# Mutational analysis of a minibinder against a DUF5655 protein

The target was a DUF5655 domain-containing protein from Euzebya, and the sequence used may represent one domain of it. Its binding site consisted largely of β-strands and adjoining loops, which offered exposed backbone, hydrophobic side chains and several basic residues.

Target sequence: MRWTCPECGRQFGKPRQGHTCSPGLTLEEYLATAPPHEPPVVRPVLAHLAQLPEALVEPVQVGLFVKRSSTFAQLRTKTWWVALMVKLPRVVTSPRPDLKVQSHGSSHFHTYNLRTPDDISPALLDLVTEAYEADAG

Starting minibinder, 91 residues: MEKKYFLYIELLYEEEGEELEGDFEKNADSLEEVDELIEKAKELKKKGVAEAKKFKKLLNNKTKGFKDNFEVEEIVFFVFDEDGDFENVVI

A model of the two together, with the target as the first chain:
């Protein structure tokens, strides 16, 4: 269930969810102003996320955060690529993450650098789905 | 002072028997400020019950969503410098 804060307009998964109450960009506004290298890699991931009914995509200062009960994925802006982070309950070695996996208890944070649409494999999108399913409220 | 940080902070907490989530944002002007924030958050979690005004003071003036007391289960800090990731911290 989605809730829109009546004061700031941000969306959250639960009514009256705790938050920093400041207006932000809509996803449409974010994409309209994004550097030219981002939409070709961001849009395929967003198309996949659109099939996940409880996935909420929110622009923040550093990119797009993808939430269900918590942030399970991020699409972060870099100068020449987009960093896709995926939070999983296991350490993944294939596809191989581009950064060292950060592990905290049962949470493992994997980062994949997306430079072209070819970097977005079906296996990578399956990990996004796995992260979504693991983040069940 | 010269290097700035953006923190995205996720809180899983319980208030009056209901499990709740909170998403908070904070800018910091130094790594020392980031470290102090994380250490104070650890102390609040260790106590298991936190007063809303102490947590609001830790975050910023625009924080909403807390009543009087709540119990922290997990805090995730996503810490970013101006050029990229600094680190993720889970407490």
């Amino acid at each position: 269930m989605r809730w829109t804060c009546p004061e700031c307009g941000r969306q959250f998964g639960k009514p009256r969810q705790g938050h920093t109450c400041s207006p932000g960009l809509t996803l449409e506004e974010y994409l309209a102003t994004a550097p030219p290298h981002e939409p070709p890699v961001v849009r395929p991931v967003l198309a996949h996320l659109a099939q996940l009914p409880e996935a909420l995509v929110e622009p923040v200062q550093v990119g797009l955060f993808v939430k269900r009960s918590s942030t399970f994925a991020q699409l972060r802006t870099k100068t020449w690529w987009v960093a896709l982070m995926v939070k999983l309950p296991r350490v993944v070695t294939s596809p191989r993450p581009d950064l060292k996996v950060q592990s905290h208890g049962s949470s493992h944070f994997h980062t994949y650098n997306l430079r072209t649409p070819d970097d977005i494999s079906p296996a990578l999108l399956d990990l996004v789905t796995e992260a979504y399913e693991a983040d069940a409220g | 002072m010269e290097k700035k940080y953006f923190l995205y902070i996720e809180l899983l907490y319980e208030e009056e028997g209901e499990e709740l989530e909170g998403d908070f944002e904070k800018n910091a002007d130094s790594l020392e400020e980031v470290d102090e924030l994380i250490e104070k958050a650890k102390e609040l979690k260790k106590k298991g019950v936190a007063e809303a005004k102490k947590f609001k003071k830790l975050l910023n003036n625009k924080t909403k969503g807390f009543k009087d007391n709540f119990e922290v289960e997990e805090i995730v800090f996503f810490v970013f410098d101006e050029d990229g990731d600094f680190e993720n911290v889970v407490i």

All structures and outcomes described here were computational predictions, untested by experiment.

In the starting model, binder strand 2 paired with the target backbone at G18 and T20, and a binder loop continued along target H19 and C21. Binder strands 1 and 3 covered target V60, V62, F65 and T71, while strand 4 ran beside target Q102 and H104. A script chose the mutations, all in the binder, and applied each set to the best design so far, termed the baseline.

## The paired strand and the opposite flank

The combination D23T, T63V and F78W left predicted binding about where it started. Binder T23 kept the backbone pairing but gave up the aspartate's salt bridge to target K67 and its packing on target F12. Binder W78 reached target Q74 and M85 in place of T71, while position 63 stayed peripheral. Gains and losses may have cancelled, and the starting design remained the baseline.

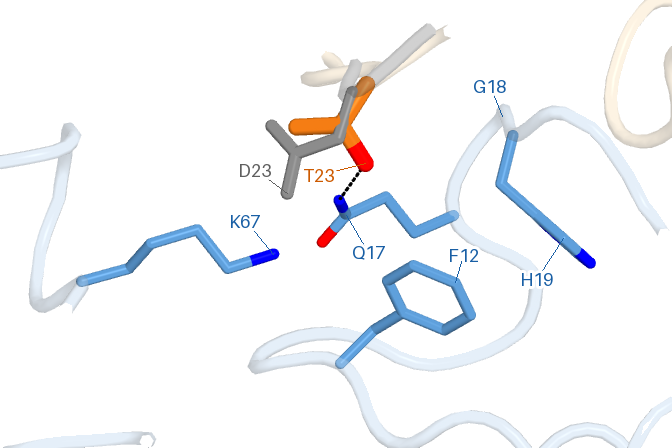
D23T with target F12, Q17, G18, H19 and K67, showing the old side chain in gray, the new one in orange and target residues in blue. Each close-up shows one of several predicted models, with close polar atoms joined by dashes; the text goes by what most predictions agree on, which may be fewer bonds.

L20N rendered the binder stickier toward the target in the prediction. The leucine, on strand 2, had made no persistent contact, and the asparagine only grazed target K14. Elsewhere, binder Y8 gained a hydrogen bond to target R10, and binder E25 settled against target T20. The benefit may therefore have been indirect, through the seating of the strand. L20N was carried forward.

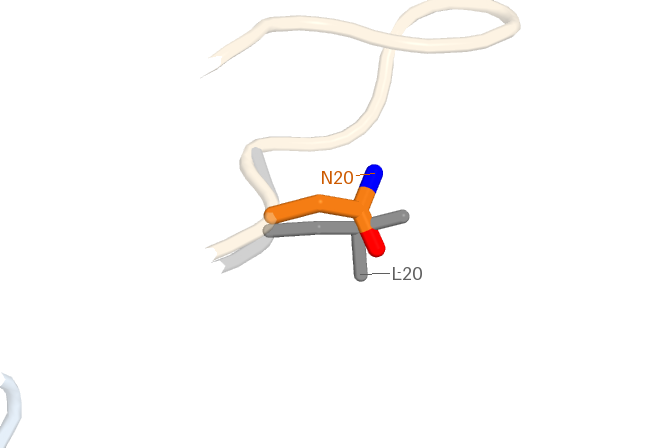
L20N, with no target residue near enough to be drawn.

Introduced together, E21H and F86D were an improvement for predicted binding. Binder H21 stayed against target S69 but lost the glutamate's contacts with target K14 and Q17. On strand 4, where F86 had only brushed target Q102, D86 formed a salt bridge with target R76. A carboxylate plausibly suited this basic flank better than a poorly engaged ring, although neither mutation was tested alone. Both joined L20N in the baseline.

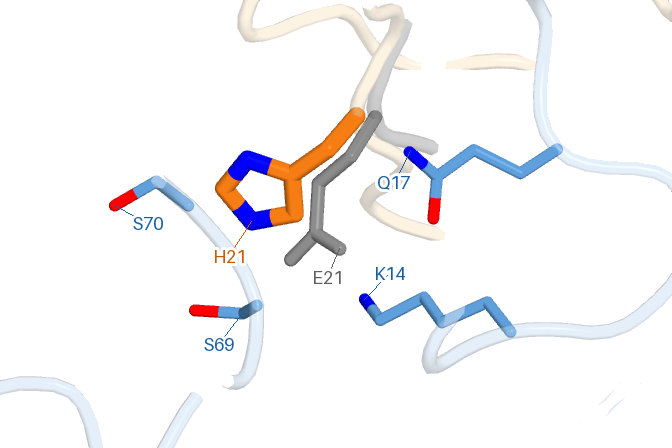
E21H beside target K14, Q17, S69 and S70.

## The binder loop and the interface margins

Pairing K64E with D86Y impaired predicted binding. In the binder loop, K64 had formed a salt bridge with target E7, bonded to the backbone of H19 and rested on C21, whereas E64 held no lasting contact. Binder Y86 replaced the salt bridge to target R76 with packing on R76 and Q102. Repulsion from target E7 may have displaced the loop, though the two effects were not separated. Neither mutation was kept.

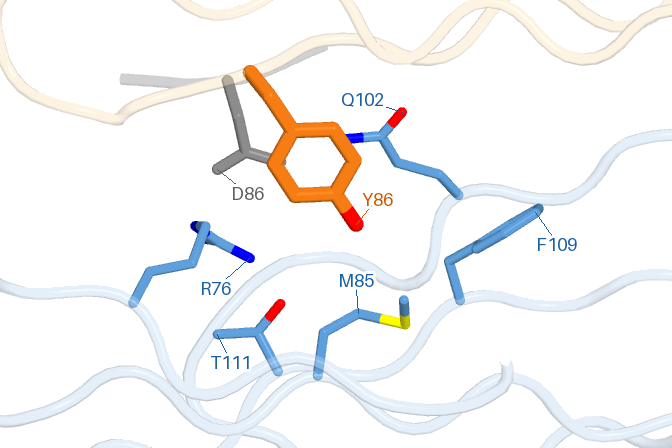
D86Y among target R76, M85, Q102, F109 and T111.

With K64W alone, modelled binding held. The salt bridge to target E7 and the loop's backbone bonds to target H19 and C21 disappeared, but the indole spread over target W3, C5, P6, E7, R16 and H19. Broad packing apparently compensated for the polar contacts, and the baseline retained its lysine.

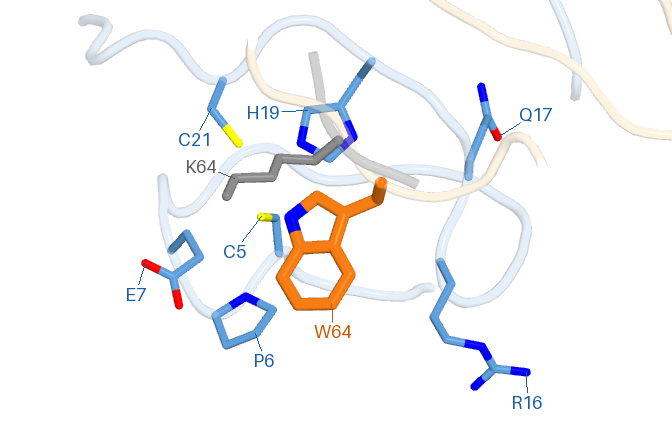
K64W with target C5, P6, E7, R16, H19 and C21.

F24A and K64N made the binder no more or less sticky in the prediction. Binder A24 lost the ring's packing on target G18 and H19, while binder F66 came into contact with H19. Binder N64 preserved backbone bonding to target H19 without the salt bridge, which suggested that the loop could manage without a positive charge there. The baseline was unchanged.

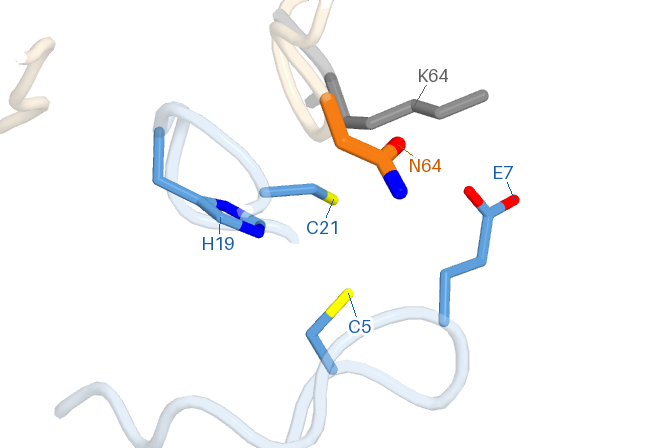
K64N near target C5, E7, H19 and C21.

Taken together, H21L, E87Y and V90I were a setback for predicted binding. Binder L21 added packing on target S70 and a backbone hydrogen bond to target Q17, and binder I90 extended to target F109. Binder Y87, like the glutamate before it, scarcely reached target Q102. These contacts did not explain the decline, and the variant was discarded.

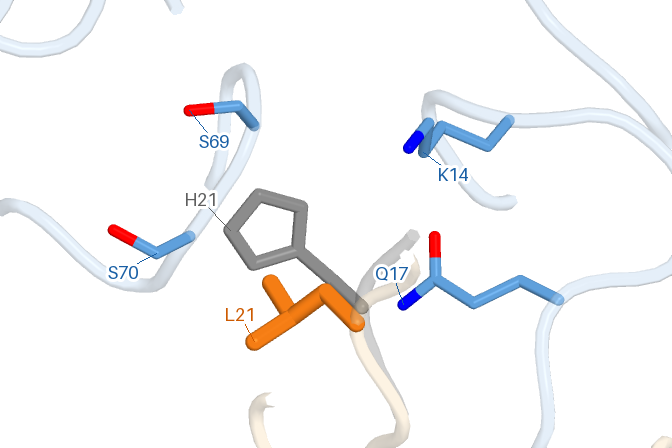
H21L beside target K14, Q17, S69 and S70.

The set D23S, D86F and N88V did not appreciably move predicted binding. Binder S23 kept only the backbone pairing with target G18 and T20, and binder F86 lay against target R76 without a salt bridge. On strand 4, V88 retained the backbone bonds to target Q102 and H104. Main-chain bonding, which different side chains can support, may have buffered the changes. The baseline stood.

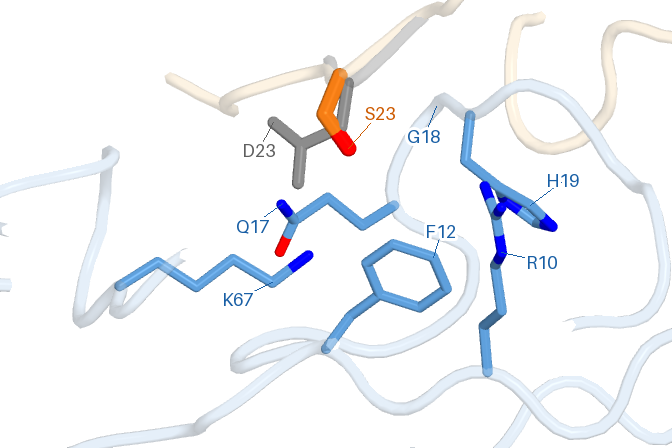
D23S with target R10, F12, Q17, G18, H19 and K67.

## The central strands and their surroundings

With E10F, predicted binding worsened sharply. On binder strand 1, E10 had fitted against target S70 and T71, hydrogen-bonding to both the backbone and the side chain of T71. Phenylalanine could make neither bond and only skimmed these residues. This single substitution implied that the target loop called for a polar partner, for which hydrophobic bulk was no substitute. E10 was retained.

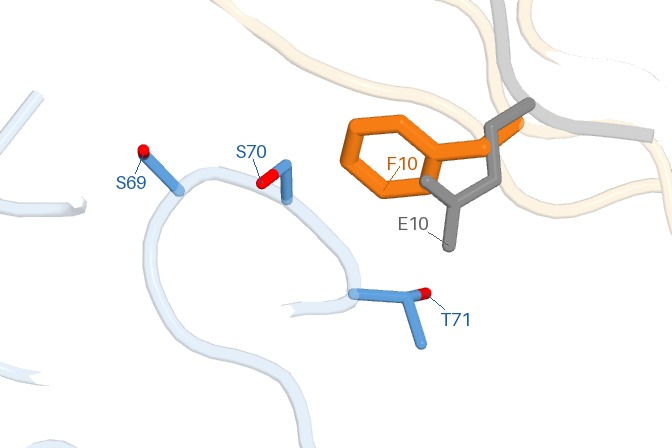
E10F next to target S69, S70 and T71.

F24N, N27L and F80V rendered the binder far less sticky in the prediction, and it could no longer be placed reliably on the target. In the baseline, binder F24 had covered target G18 and H19, binder N27 had been marginal, and binder F80 had nestled among target V62, F65 and R76. Because F24A had been tolerated in another combination, shrinking position 80 was a plausible but unproven cause. The variant was dropped.

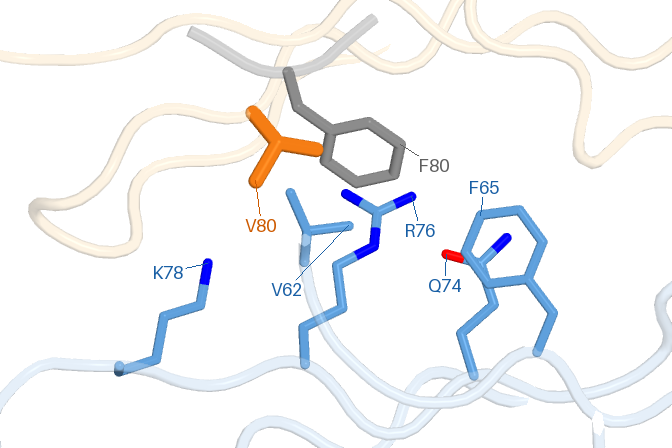
F80V with target V62, F65, Q74, R76 and K78.

Introduced jointly, E19Q and F80Y were detrimental to predicted binding. Binder Q19 kept the backbone hydrogen bond to target K14. Binder Y80 kept the phenylalanine's packing partners and added a hydrogen bond to target Q74. Burying a hydroxyl may have cost more than that bond returned, but the contacts showed no clear loss. Neither mutation was adopted.

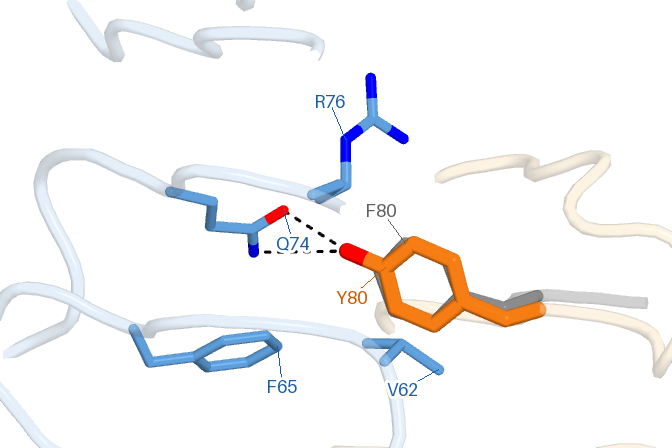
F80Y among target V62, F65, Q74 and R76.

L7V made little difference to computed binding. Neither leucine nor valine engaged the target steadily. Side chains alternate between the faces of a β-strand, so this one probably pointed away from the surface contacted by binder F6 and Y8. The baseline kept L7.

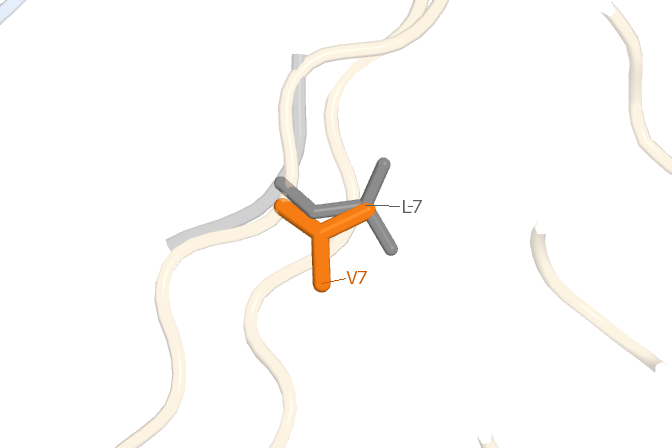
L7V, with no target residue close enough to appear.

With E19H and T63L, predicted binding held steady. Binder H19 preserved the backbone bond to target K14, and binder L63 remained at the fringe of the target's own H19. The backbone bond between binder K62 and target C21 was lost, while some packing appeared elsewhere. Neither mutated side chain seemed to bear much of the interface, and the baseline was unaltered.

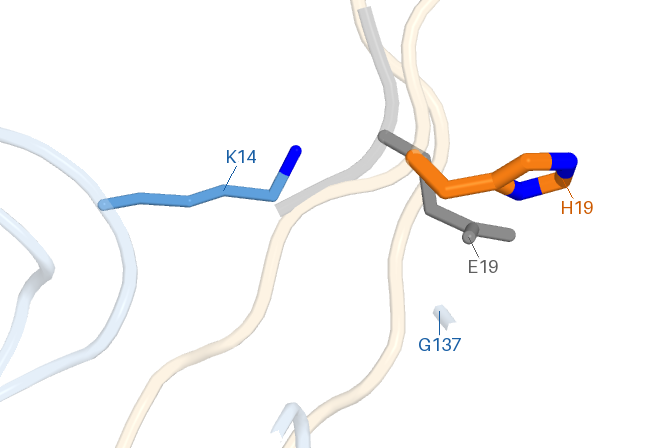
E19H with target K14 and G137.

T63S, F78Y and F80D left the binder less sticky in the model. Binder S63 stayed peripheral, and binder Y78 added contact with target F65. Binder D80 formed a salt bridge with target R76 but lost the ring's contact with F65. As in the other variants that replaced F80, a poorer match to this largely hydrophobic patch was a reasonable inference, though none isolated it. The mutations were not retained.

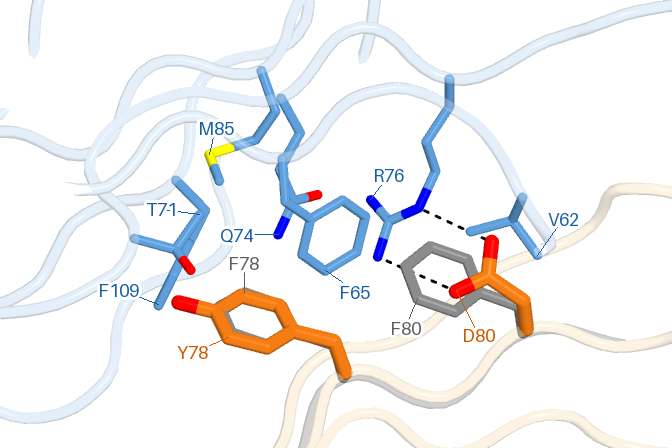
F78Y and F80D among target V62, F65, T71, Q74, R76, M85 and F109.

## Polar contacts along the strands

Combined, E19S and E25Y were a neutral change for predicted binding. Binder S19 maintained the backbone bond to target K14. Binder Y25 exchanged the salt bridge with target R10 for packing on R10 and T20 and a hydrogen bond to the backbone of target S22. The trade appeared roughly even, and the baseline stayed in place.

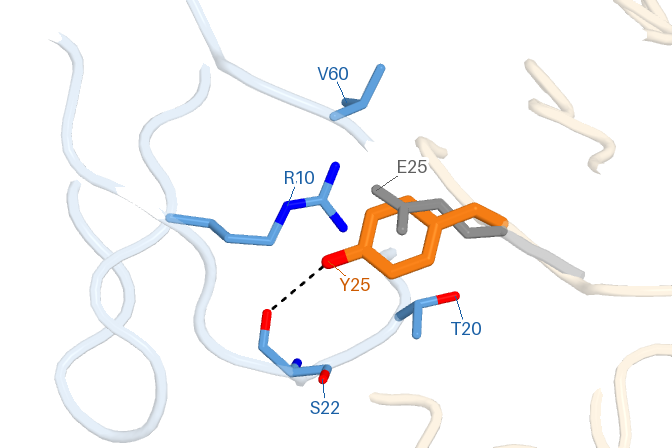
E25Y near target R10, T20, S22 and V60.

E10N with V89N severely impaired predicted binding. Binder N10 still hydrogen-bonded to target T71, but lost the bond to its backbone and the packing on S70 and T71. Binder N89 lost the valine's faint contact with target H104. Read alongside E10F, this suggested that glutamate's reach or charge mattered beyond polarity alone, although V89N may have contributed. The variant was set aside.

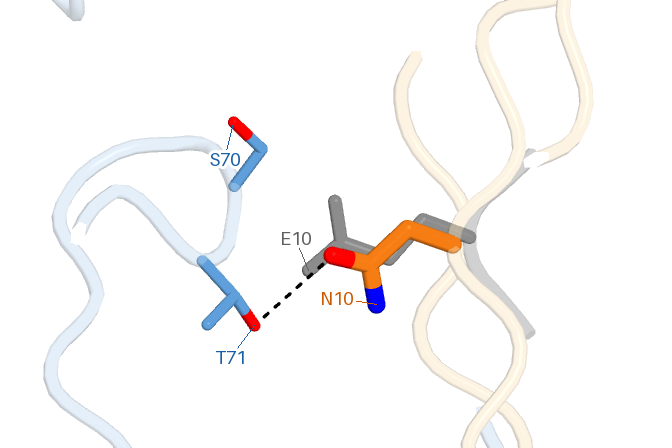
E10N beside target S70 and T71.

With E19S, D23S and N88V, predicted binding improved. Binder S19 now only grazed target K14, and binder S23 kept its backbone pairing while shedding contacts with target F12, Q17 and K67. Binder V88 preserved the asparagine's contacts and added packing on target H104. Elsewhere, binder Y8 gained a hydrogen bond to target E58, and binder F78 shifted from target T71 toward M85. Valine's preference for strands may have helped, but each mutation had already appeared in a neutral variant, so the gain could be assigned only to the combination. All three were carried forward.

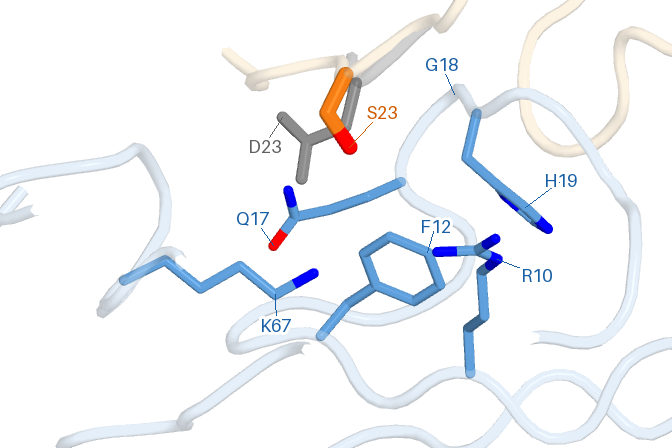
D23S among target R10, F12, Q17, G18, H19 and K67.

## The interface as a whole

The best design carried E19S, L20N, E21H, D23S, F86D and N88V. It was predicted to bind far better than the starting design, and its interface was modelled with confidence.

Final sequence: MEKKYFLYIELLYEEEGESNHGSFEKNADSLEEVDELIEKAKELKKKGVAEAKKFKKLLNNKTKGFKDNFEVEEIVFFVFDEDGDDEVVVI

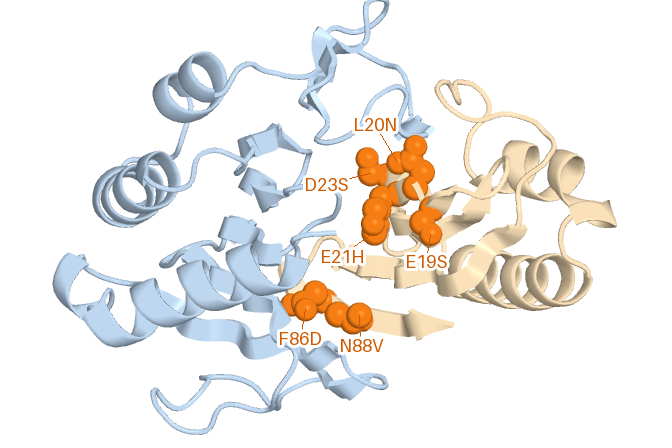
The whole final complex, with the target in pale blue, the binder in pale orange and side chains that differ from the start as orange spheres.

The predictions favored a binder with an aromatic centre and a well-placed polar anchor. Binder F6 and Y8 covered the surface around target V60, binder F78 met target M85 and F109, and binder F80 occupied the patch formed by target V62, F65 and R76. Glutamate at binder position 10 supplied the anchor at target S70 and T71. Every variant that replaced E10 or F80 fared worse, even when the replacement was as conservative as F80Y.

Around this centre, the predictions favored backbone hydrogen bonding, from binder position 23 to target G18 and T20 and from binder position 88 to target Q102 and H104. Side chains there were more flexible, with serine and valine serving in the best design. That design also had asparagine at position 20, the only mutation shown to help on its own, histidine at 21 and an aspartate at 86 facing target R76. Binder position 64 accepted lysine, tryptophan or asparagine, but an acid beside target E7 appeared best avoided. The predictions likewise argued against giving up E10 or F80 for extra bulk or a new polar contact, since added contacts alone did not reliably improve modelled binding.